The target is a bacterial VOC domain-containing protein: MKLNGKLDYLELPATGGTLDSVKSFYSAAFSWSFTDYGPTYSAFAEGLDGGFQADAGEAPAKPLPVLYCENLEETLDAVESAGGTIVKPIFAFPGGRRFHFTDPAGNELAVWGY

The starting binder is a nanobody, numbered sequentially along its chain: QVQLQESGGGTVQPGGSLKLSCSAAPESGYIINAMGWFRQAPGQEREFVAGIRLDDGRTYYADSVKGRFTISRDNAMNAVYLQMNSVKAEDTAVYYCAALVLPPGYSGGGGAEYWGQGTQVTVSS

Computed backbone of the complex, before any changes:
């Protein structure tokens, strides 16, 4: 169940040929299981849904927490009003829409919805 | 990888109808979670048109096409269709099919995106 304003997904970078290494690491240290979606994306559901993105053009620079929201435009306005900075305005992808922001401490997060 | 192929583009008169098709050919083990249509007119940024989630069938549309365009899917195949009705000159663009590969039931903003080559739609009298 997706909850408005809550963490929904964690996207992690695995560029530079590191995808197999991180999969082995989390499997060995934490017994994680993975599902591969192409040669550059590996998903997990280990308390929070997430994935490792190995495509250099798509991967975040740092771990990217993703929130869910019911109204993306209202949430974007709320983020700006609260002192956040929009670093990627609302864009659509095949499964929905999302935007990226930095909080006042400089952490980058995303918010997604329909 | 996932190969996408659009078809059905062409010339249509204003107020007319056209149906676009997109078939996906994923390599073994790849599951497509969502598909959609985007379009790009000359001198414009690519814009979202319509999307459909293949896990639950939920659809969503850009405001500019609501009530005129309908996205649908073939339950047996990784294929989607865009029924374009009451077309306008502003609908003239290259239409791109896109797919998101993500586990069934996932709703997060991540995943692997794949894009087609595009098919031209021209609305002219």
């Amino acid at each position: 169940m997706k909850l408005n304003g809550k963490l929904d997904y964690l996207e992690l970078p695995a560029t530079g040929g590191t995808l197999d290494s991180v999969k082995s690491f989390y499997s060995a240290a934490f017994s994680w299981s993975f599902t591969d979606y192409g040669p550059t994306y590996s998903a997990f559901a280990e308390g929070l849904d997430g994935g490792f993105q190995a495509d250099a053009g798509e991967a975040p620079a740092k771990p990217l927490p993703v929130l869910y929201c019911e109204n993306l435009e209202e949430t974007l306005d709320a983020v700006e009003s609260a002192g956040g900075t929009i670093v990627k305005p609302i864009f659509a992808f095949p499964g929905g829409r999302r935007f990226h922001f930095t909080d006042p401490a400089g952490n980058e997060l995303a918010v997604w919805g329909y | 990888q996932v190969q996408l192929q659009e078809s059905g583009g062409g010339t249509v008169q204003p107020g007319g109808s056209l149906k676009l098709s997109c078939s996906a050919a994923p390599e073994s083990g790849y599951i497509i979670n969502a598909m959609g249509w985007f379009r790009q007119a000359p001198g414009q940024e690519r814009e979202f048109v319509a999307g459909i989630r293949l896990d639950d069938g939920r659809t969503y549309y850009a405001d500019s096409v609501k009530g005129r365009f309908t996205i649908s899917r073939d339950n047996a195949m990784n294929a989607v269709y865009l029924q374009m009705n009451s077309v306008k000159a502003e609908d003239t663009a290259v239409y791109y099919c896109a797919a998101l590969v993500l586990p069934p039931g996932y709703s997060g903003g991540g995943g692997a995106e794949y894009w087609g080559q595009g098919t031209q739609v021209t609305v002219s009298s």

Every structure here is a prediction, and every statement about binding is computed from the predicted interface rather than measured.

## Step 1: CDR1 and CDR3

With Y30->N, L102->W and G111->Y, the nanobody is expected to be a much weaker binder. Originally, its Y30 rests against target Y37 and G38, L102 grazes target Y9, Y37 and Y41, and the G111 backbone hydrogen-bonds to target Y41. The variant has no reliable placement. Losing an aromatic contact or crowding CDR3 could be responsible, and the starting design remains the current lead.

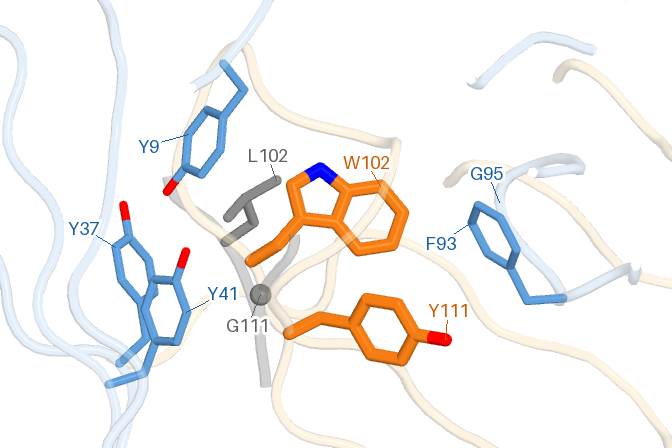
G111->Y and L102->W near target Y9, Y37 and Y41, with old side chains in gray, new ones in orange and target residues in blue. The close-ups each come from a single predicted structure, whose polar contacts are dashed; the discussion ignores those that don't recur across predictions.

## Step 2: Positions 34, 99 and 107

Combining A34->D, A99->W and S107->F makes the modelled interface deteriorate sharply. Both binder alanines lie at the edge of target P94, while S107 hydrogen-bonds to target K2 and touches W112. No dependable pose emerges after the change. The added charge or bulk may fit poorly, but the effects cannot be separated, and all are dropped.

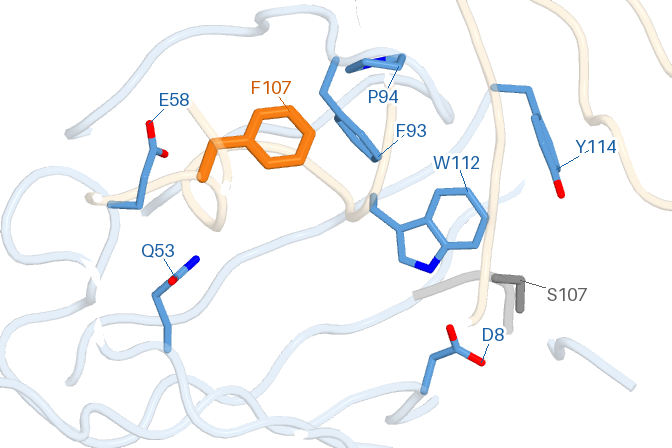
S107->F, with the variant overlaid on the earlier pose, near target F93, P94, W112 and Y114.

## Step 3: Position 34

A34->W leaves the modelled interface about as good as before. The CDR1 alanine only brushes target P94 and G95, whereas tryptophan lies against both. However, binder Y60 loses its hydrogen bonds to the backbone of those same residues. The gains and losses plausibly cancel, and the current lead stays.

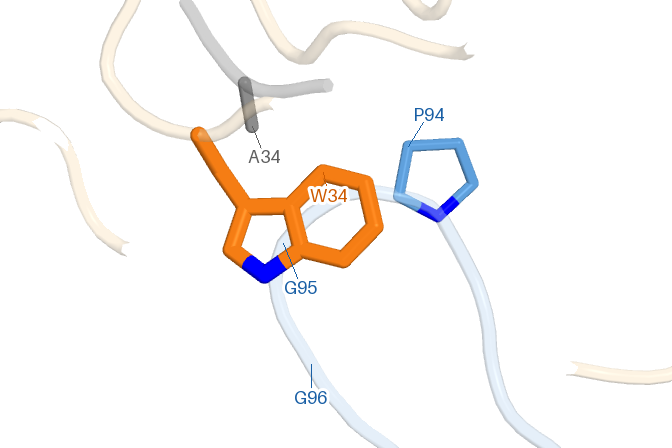
A34->W beside target P94, G95 and G96.

## Step 4: Positions 100, 107 and 113

After L100->A, S107->L and E113->F in CDR3, expected binding is essentially unchanged. Binder A100 keeps target P94 but loses F93, which the new F113 now reaches. Binder L107 still touches target W112 but cannot make serine's hydrogen bond to K2. Nonpolar contact seems to be redistributed without net benefit, and none of these substitutions is kept.

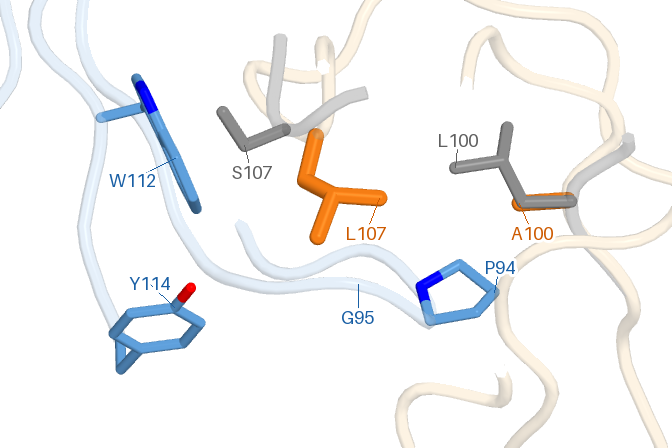
S107->L and L100->A, with the old binder overlaid on the new pose, near target P94, G95, W112 and Y114.

## Step 5: Positions 34, 107 and 108

The variant carrying A34->Y, S107->W and G108->M is expected to be a far weaker binder. Each substitution enlarges a small residue, including binder G108, which skims target D8, Y9, F93 and W112. The complex cannot be modelled with confidence, so crowding is only a possible explanation. The current lead stands.

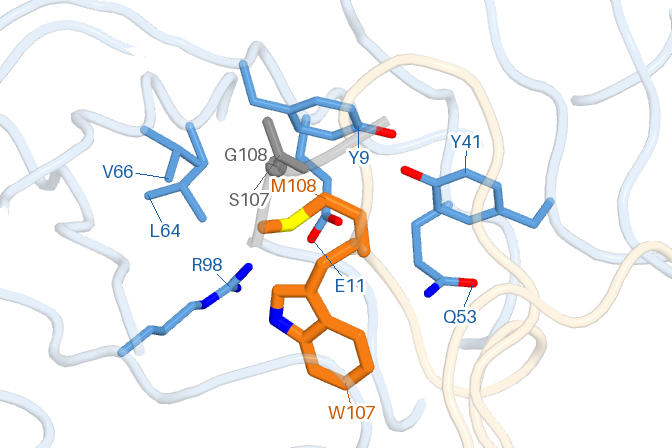
S107->W and G108->M, overlaid on the earlier pose, near target Y9, E11, V66 and R98.

## Step 6: Position 34

With A34->P alone, the modelled interface deteriorates severely. Alanine makes only marginal contact with target P94 and G95, yet the proline variant finds no convincing pose. Since tryptophan is tolerated here, size is an unlikely cause. Proline removes a backbone NH and restricts backbone angles, which may distort this end of CDR1. It is discarded.

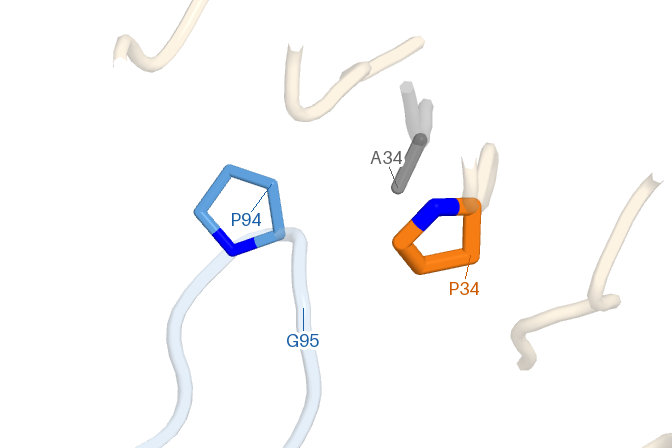
A34->P next to target P94 and G95.

## Step 7: Position 106

Y106->F in CDR3 improves the modelled interface. The tyrosine touches target Y9, A43, A45 and D49 and hydrogen-bonds to the F44 backbone. Phenylalanine gives up that bond and A43, lying against Y9, F44, A45 and D49. Elsewhere, binder L102 gains contact with target Y9, while binder G109 loses a hydrogen bond to target R98. This partly nonpolar patch appears to suit a ring without the hydroxyl, and the variant becomes the current lead.

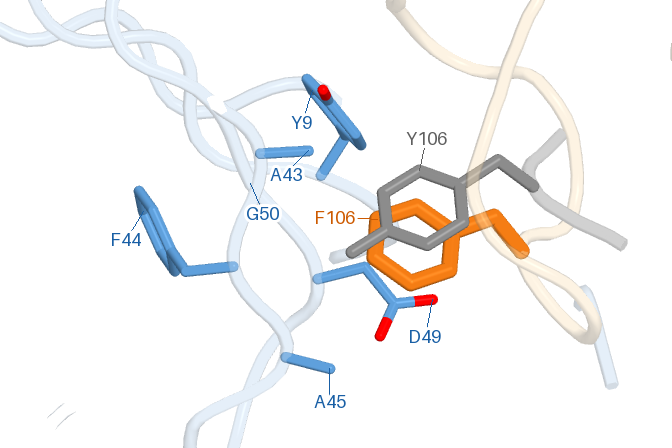
Y106->F among target Y9, A43, F44, A45 and D49.

## Step 8: Position 103

P103->Y is expected to give a much weaker binder. The CDR3 proline sits against target Y37 and A43. Tyrosine retains both, reaches T35 and adds a backbone hydrogen bond to Y37. But binder F106 loses target F44 and A45, and binder L102 loses target Y9. Proline probably holds the loop in a shape that serves its neighbors, and it stays.

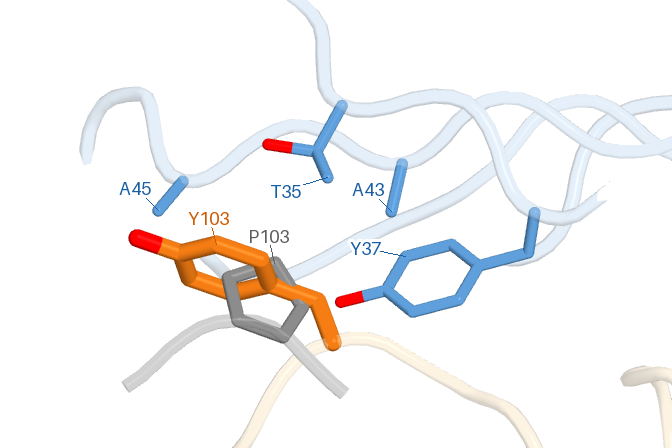
P103->Y near target T35, Y37, A43 and A45.

## Step 9: Position 106

The modelled interface deteriorates with F106->L. Of the target residues that phenylalanine touches, leucine keeps D49 and loses Y9, F44 and A45. Hydrophobicity alone seems insufficient, as the smaller, branched side chain cannot cover the same surface as a flat ring. F106 is retained.

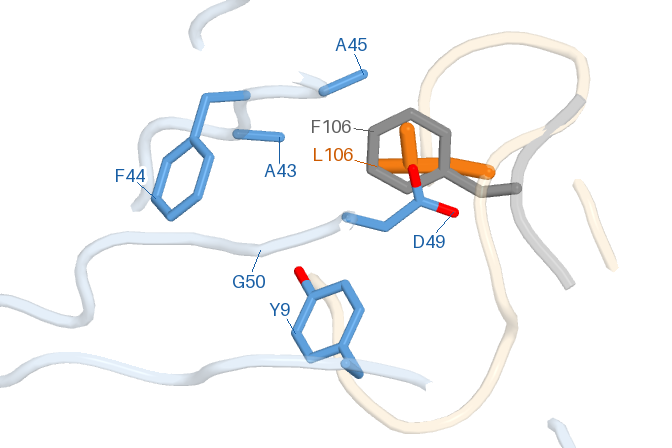
F106->L beside target Y9, F44, A45 and D49.

## Step 10: CDR2 and CDR3

Together, Y60->D, F106->Y and G108->S produce what is expected to be a far weaker binder. In the current lead, binder Y60 hydrogen-bonds to the backbone of target P94, G95 and G96 and touches Y114. The variant has no trustworthy pose. Tyrosine at 106 was compatible with a pose at the start, so suspicion falls more on the short, charged D60 or the loss of glycine's flexibility at 108. All are rejected.

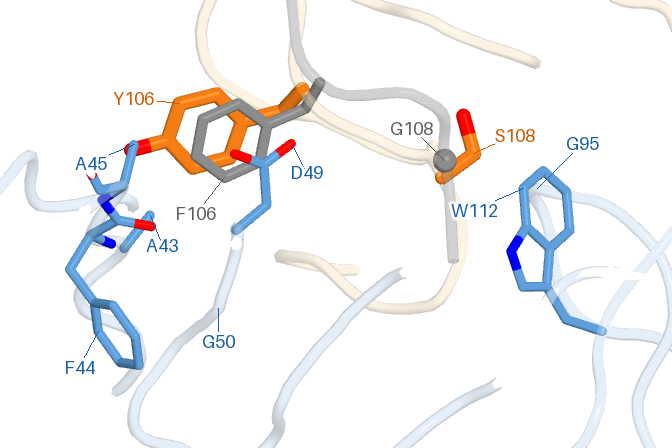
F106->Y and G108->S near target F44, A45, D49 and W112.

## Step 11: Positions 100, 102 and 106

L100->K, L102->P and F106->Q cause a steep deterioration of the modelled interface. The original binder residues all supply nonpolar contact: L100 with target F93 to G95, L102 with target Y9, and F106 with the patch around target F44. No reliable complex is predicted once they are replaced. Polar side chains and a newly constrained backbone may both contribute, and the current lead is unchanged.

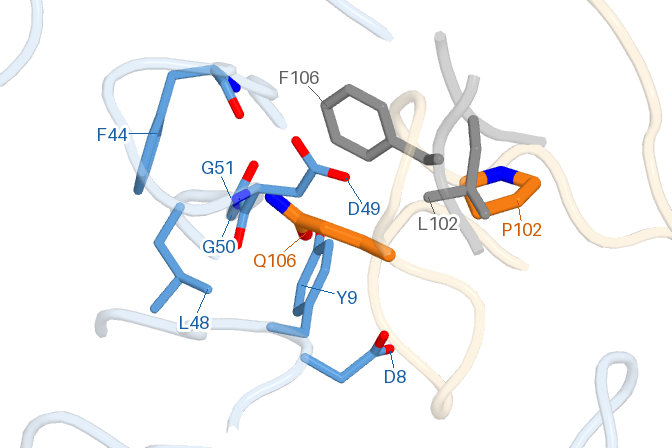
F106->Q and L102->P, overlaid on the earlier pose, near target Y9, F44 and D49.

## Step 12: Positions 102, 108 and 111

With L102->G, G108->L and G111->P, the nanobody is expected to be a stronger binder. Its pose shifts. Where binder G108 made only glancing contacts, leucine settles against target Y9, E11, V66 and R98, on the target's strands. Binder G102 gives up target Y9, and P111 trades a backbone hydrogen bond to target Y41 for contact with target Q53, D55 and E58.

Leucine's new contacts are an appealing explanation, but changes in loop flexibility could matter as much. All three substitutions pass into the current lead.

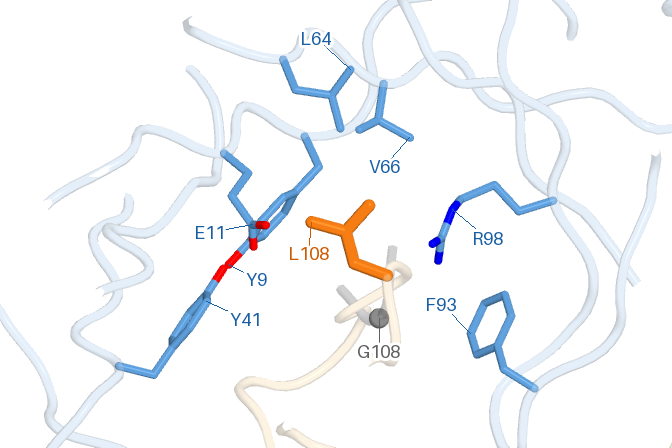
G108->L, with the old binder overlaid on the new pose, among target Y9, E11, V66 and R98.

## Step 13: Position 100

L100->Q yields what is expected to be a weaker binder. Leucine touches target F93 and P94, while glutamine keeps only P94, and binder A98 also loses target P94. New hydrogen bonds from binder Y60 to the target backbone do not compensate. The F93 ring seems to prefer a nonpolar partner, consistent with step 4, where F113 reaches it as A100 lets go. L100 stays.

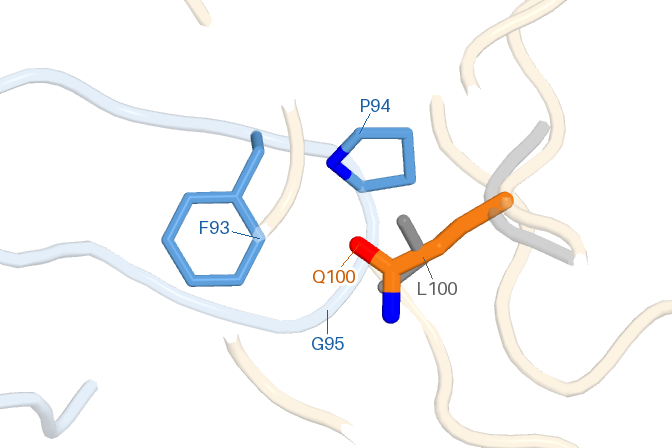
L100->Q against target F93, P94 and G95.

## Step 14: CDR1 and CDR2

The modelled interface improves with I31->A, R53->Q and Y60->H. Binder A31 preserves contact with target Y37, and binder Q53 keeps arginine's hydrogen bond to the target G95 backbone. At binder position 60, a hydrogen bond to the target P94 backbone gives way to bonds with the backbone of F93 and G96. Binder I52 also gains a backbone-to-backbone bond with target P94, although framework F38 loses target A92 and F93.

The smaller side chains may let CDR2 fit this target loop more closely. No single substitution can be credited, and the trio forms the new current lead.

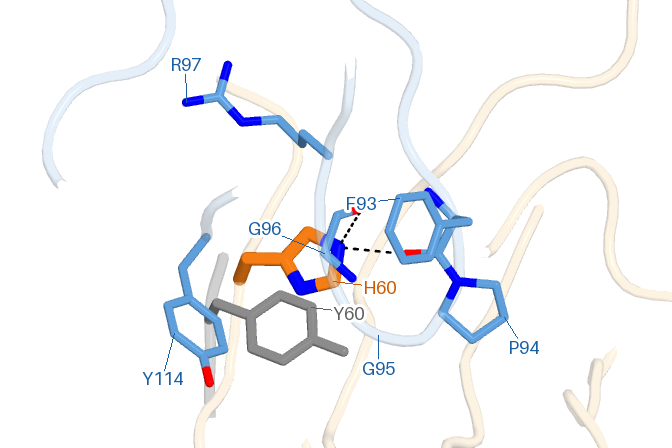
Y60->H beside target F93, P94, G95, G96 and Y114.

## Step 15: Positions 29, 102 and 110

Introducing G29->A, G102->R and G110->I is expected to make a much weaker binder. Binder R102 gains target Y37 and Y41 and a salt bridge to target E58, which binder I110 also touches. Meanwhile, binder position 29 loses its backbone hydrogen bond to target G38, binder A31 loses target Y37, and L108 loses target R98. These glycines may permit loop shapes worth more than the salt bridge, and they are kept.

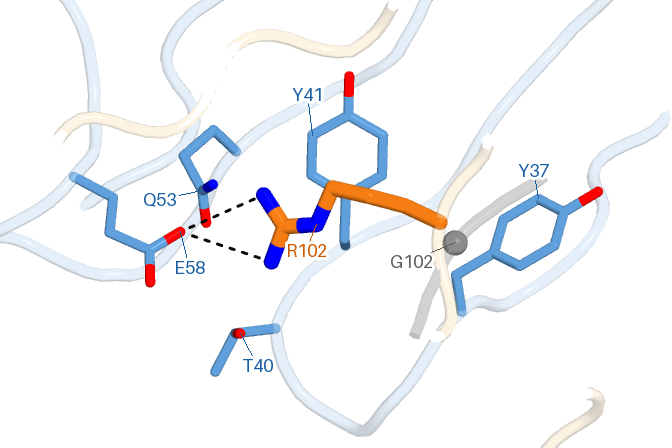
G102->R near target Y37, Y41 and E58.

## Step 16: Position 109

With G109->W, the modelled interface deteriorates. In the current lead, the glycine backbone hydrogen-bonds to target R98, whereas tryptophan merely leans on that residue. Losing this bond was tolerated in step 7, so the cost may also reflect bulk or backbone strain in the present pose. G109 remains.

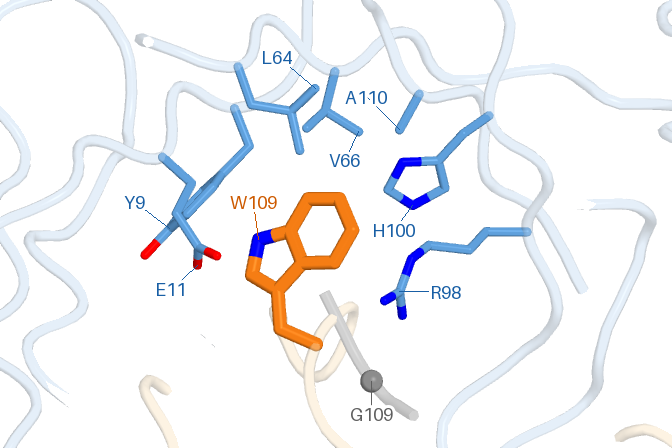
G109->W near target Y9, E11, V66 and R98.

## Step 17: Position 107

S107->P is expected to give a stronger binder. By now, the serine only grazes target F93 and R98. Proline nestles against target Y9, V66 and W112, and its backbone accepts a hydrogen bond from target R98. Its compact ring probably suits this hydrophobic surface while steadying CDR3. This variant takes over as the current lead.

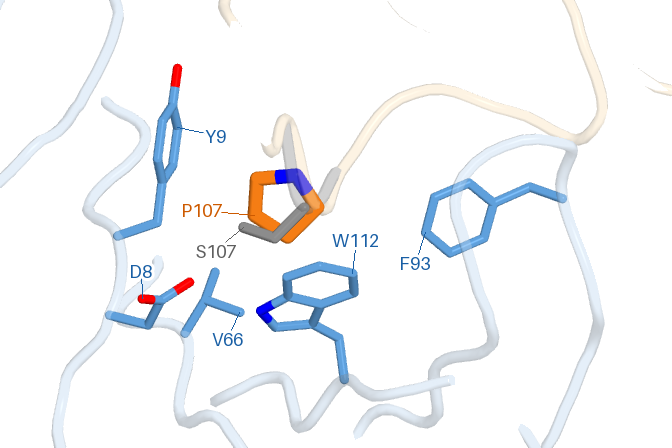
S107->P among target Y9, V66, F93 and W112.

## Step 18: Positions 104, 107 and 108

After P104->W, P107->L and L108->Q, the modelled interface deteriorates greatly. Binder W104 reaches target Y9 and W112, which P107 previously covered. The pose shifts, L107 and Q108 lose the hydrophobic patch around target V66, and binder I52 and H60 lose hydrogen bonds to target P94 and F93, respectively. Rearranging CDR3 appears to unsettle CDR2 too, though no one substitution can be blamed. The variant is set aside.

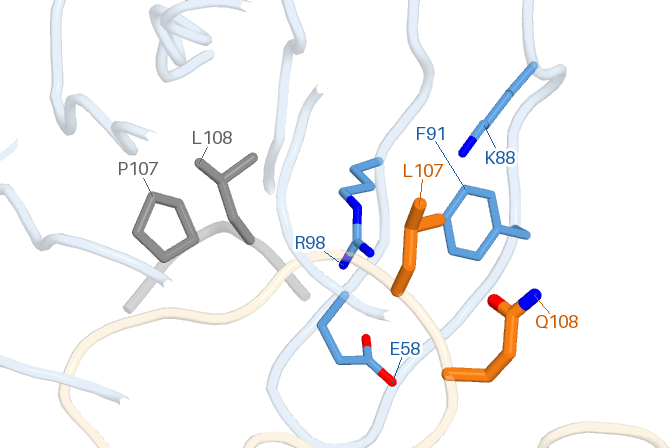
P107->L and L108->Q, with the old binder overlaid on the new pose, near target E58, K88, F91 and R98.

## What the predictions favor

The best design comes from step 17 and carries I31->A, R53->Q, Y60->H, L102->G, Y106->F, S107->P, L108->L's neighbor-free glycine replacement G108->L, and G111->P. It has a confidently modelled interface and is expected to be a much stronger binder than the starting nanobody.

Its sequence is: QVQLQESGGGTVQPGGSLKLSCSAAPESGYAINAMGWFRQAPGQEREFVAGIQLDDGRTHYADSVKGRFTISRDNAMNAVYLQMNSVKAEDTAVYYCAALVGPPGFPLGGPAEYWGQGTQVTVSS

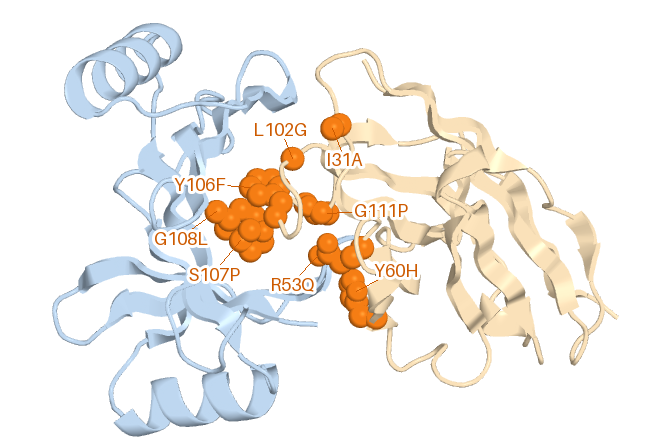
The final complex, with the target in pale blue, the binder in pale orange and side chains that differ from the start as orange spheres.

On the target's strands, the predictions favor close nonpolar contact from CDR3. Binder position 106 does best with phenylalanine, which ends up against target Y9 and Y41. Binder P107 and L108 cover the surface formed by target Y9, L64, V66 and W112, while the backbone at binder positions 107 and 109 hydrogen-bonds to target R98.

At the target's F93 to G96 loop, the predictions favor hydrogen bonds to the backbone, supplied by the binder's I52 backbone and polar Q53 and H60, with nonpolar L100 against target F93 and P94. Around target Y37 and G38, binder G29, Y30, A31, V101 and P103 complete the interface.

The single substitutions argue against proline at binder position 34, glutamine at 100, tyrosine at 103, leucine at 106 and tryptophan at 109. More tentatively, the combined ones argue against replacing several loop glycines at once or disturbing P107 and L108. An added contact is unlikely to help in these models if it displaces the ones around it.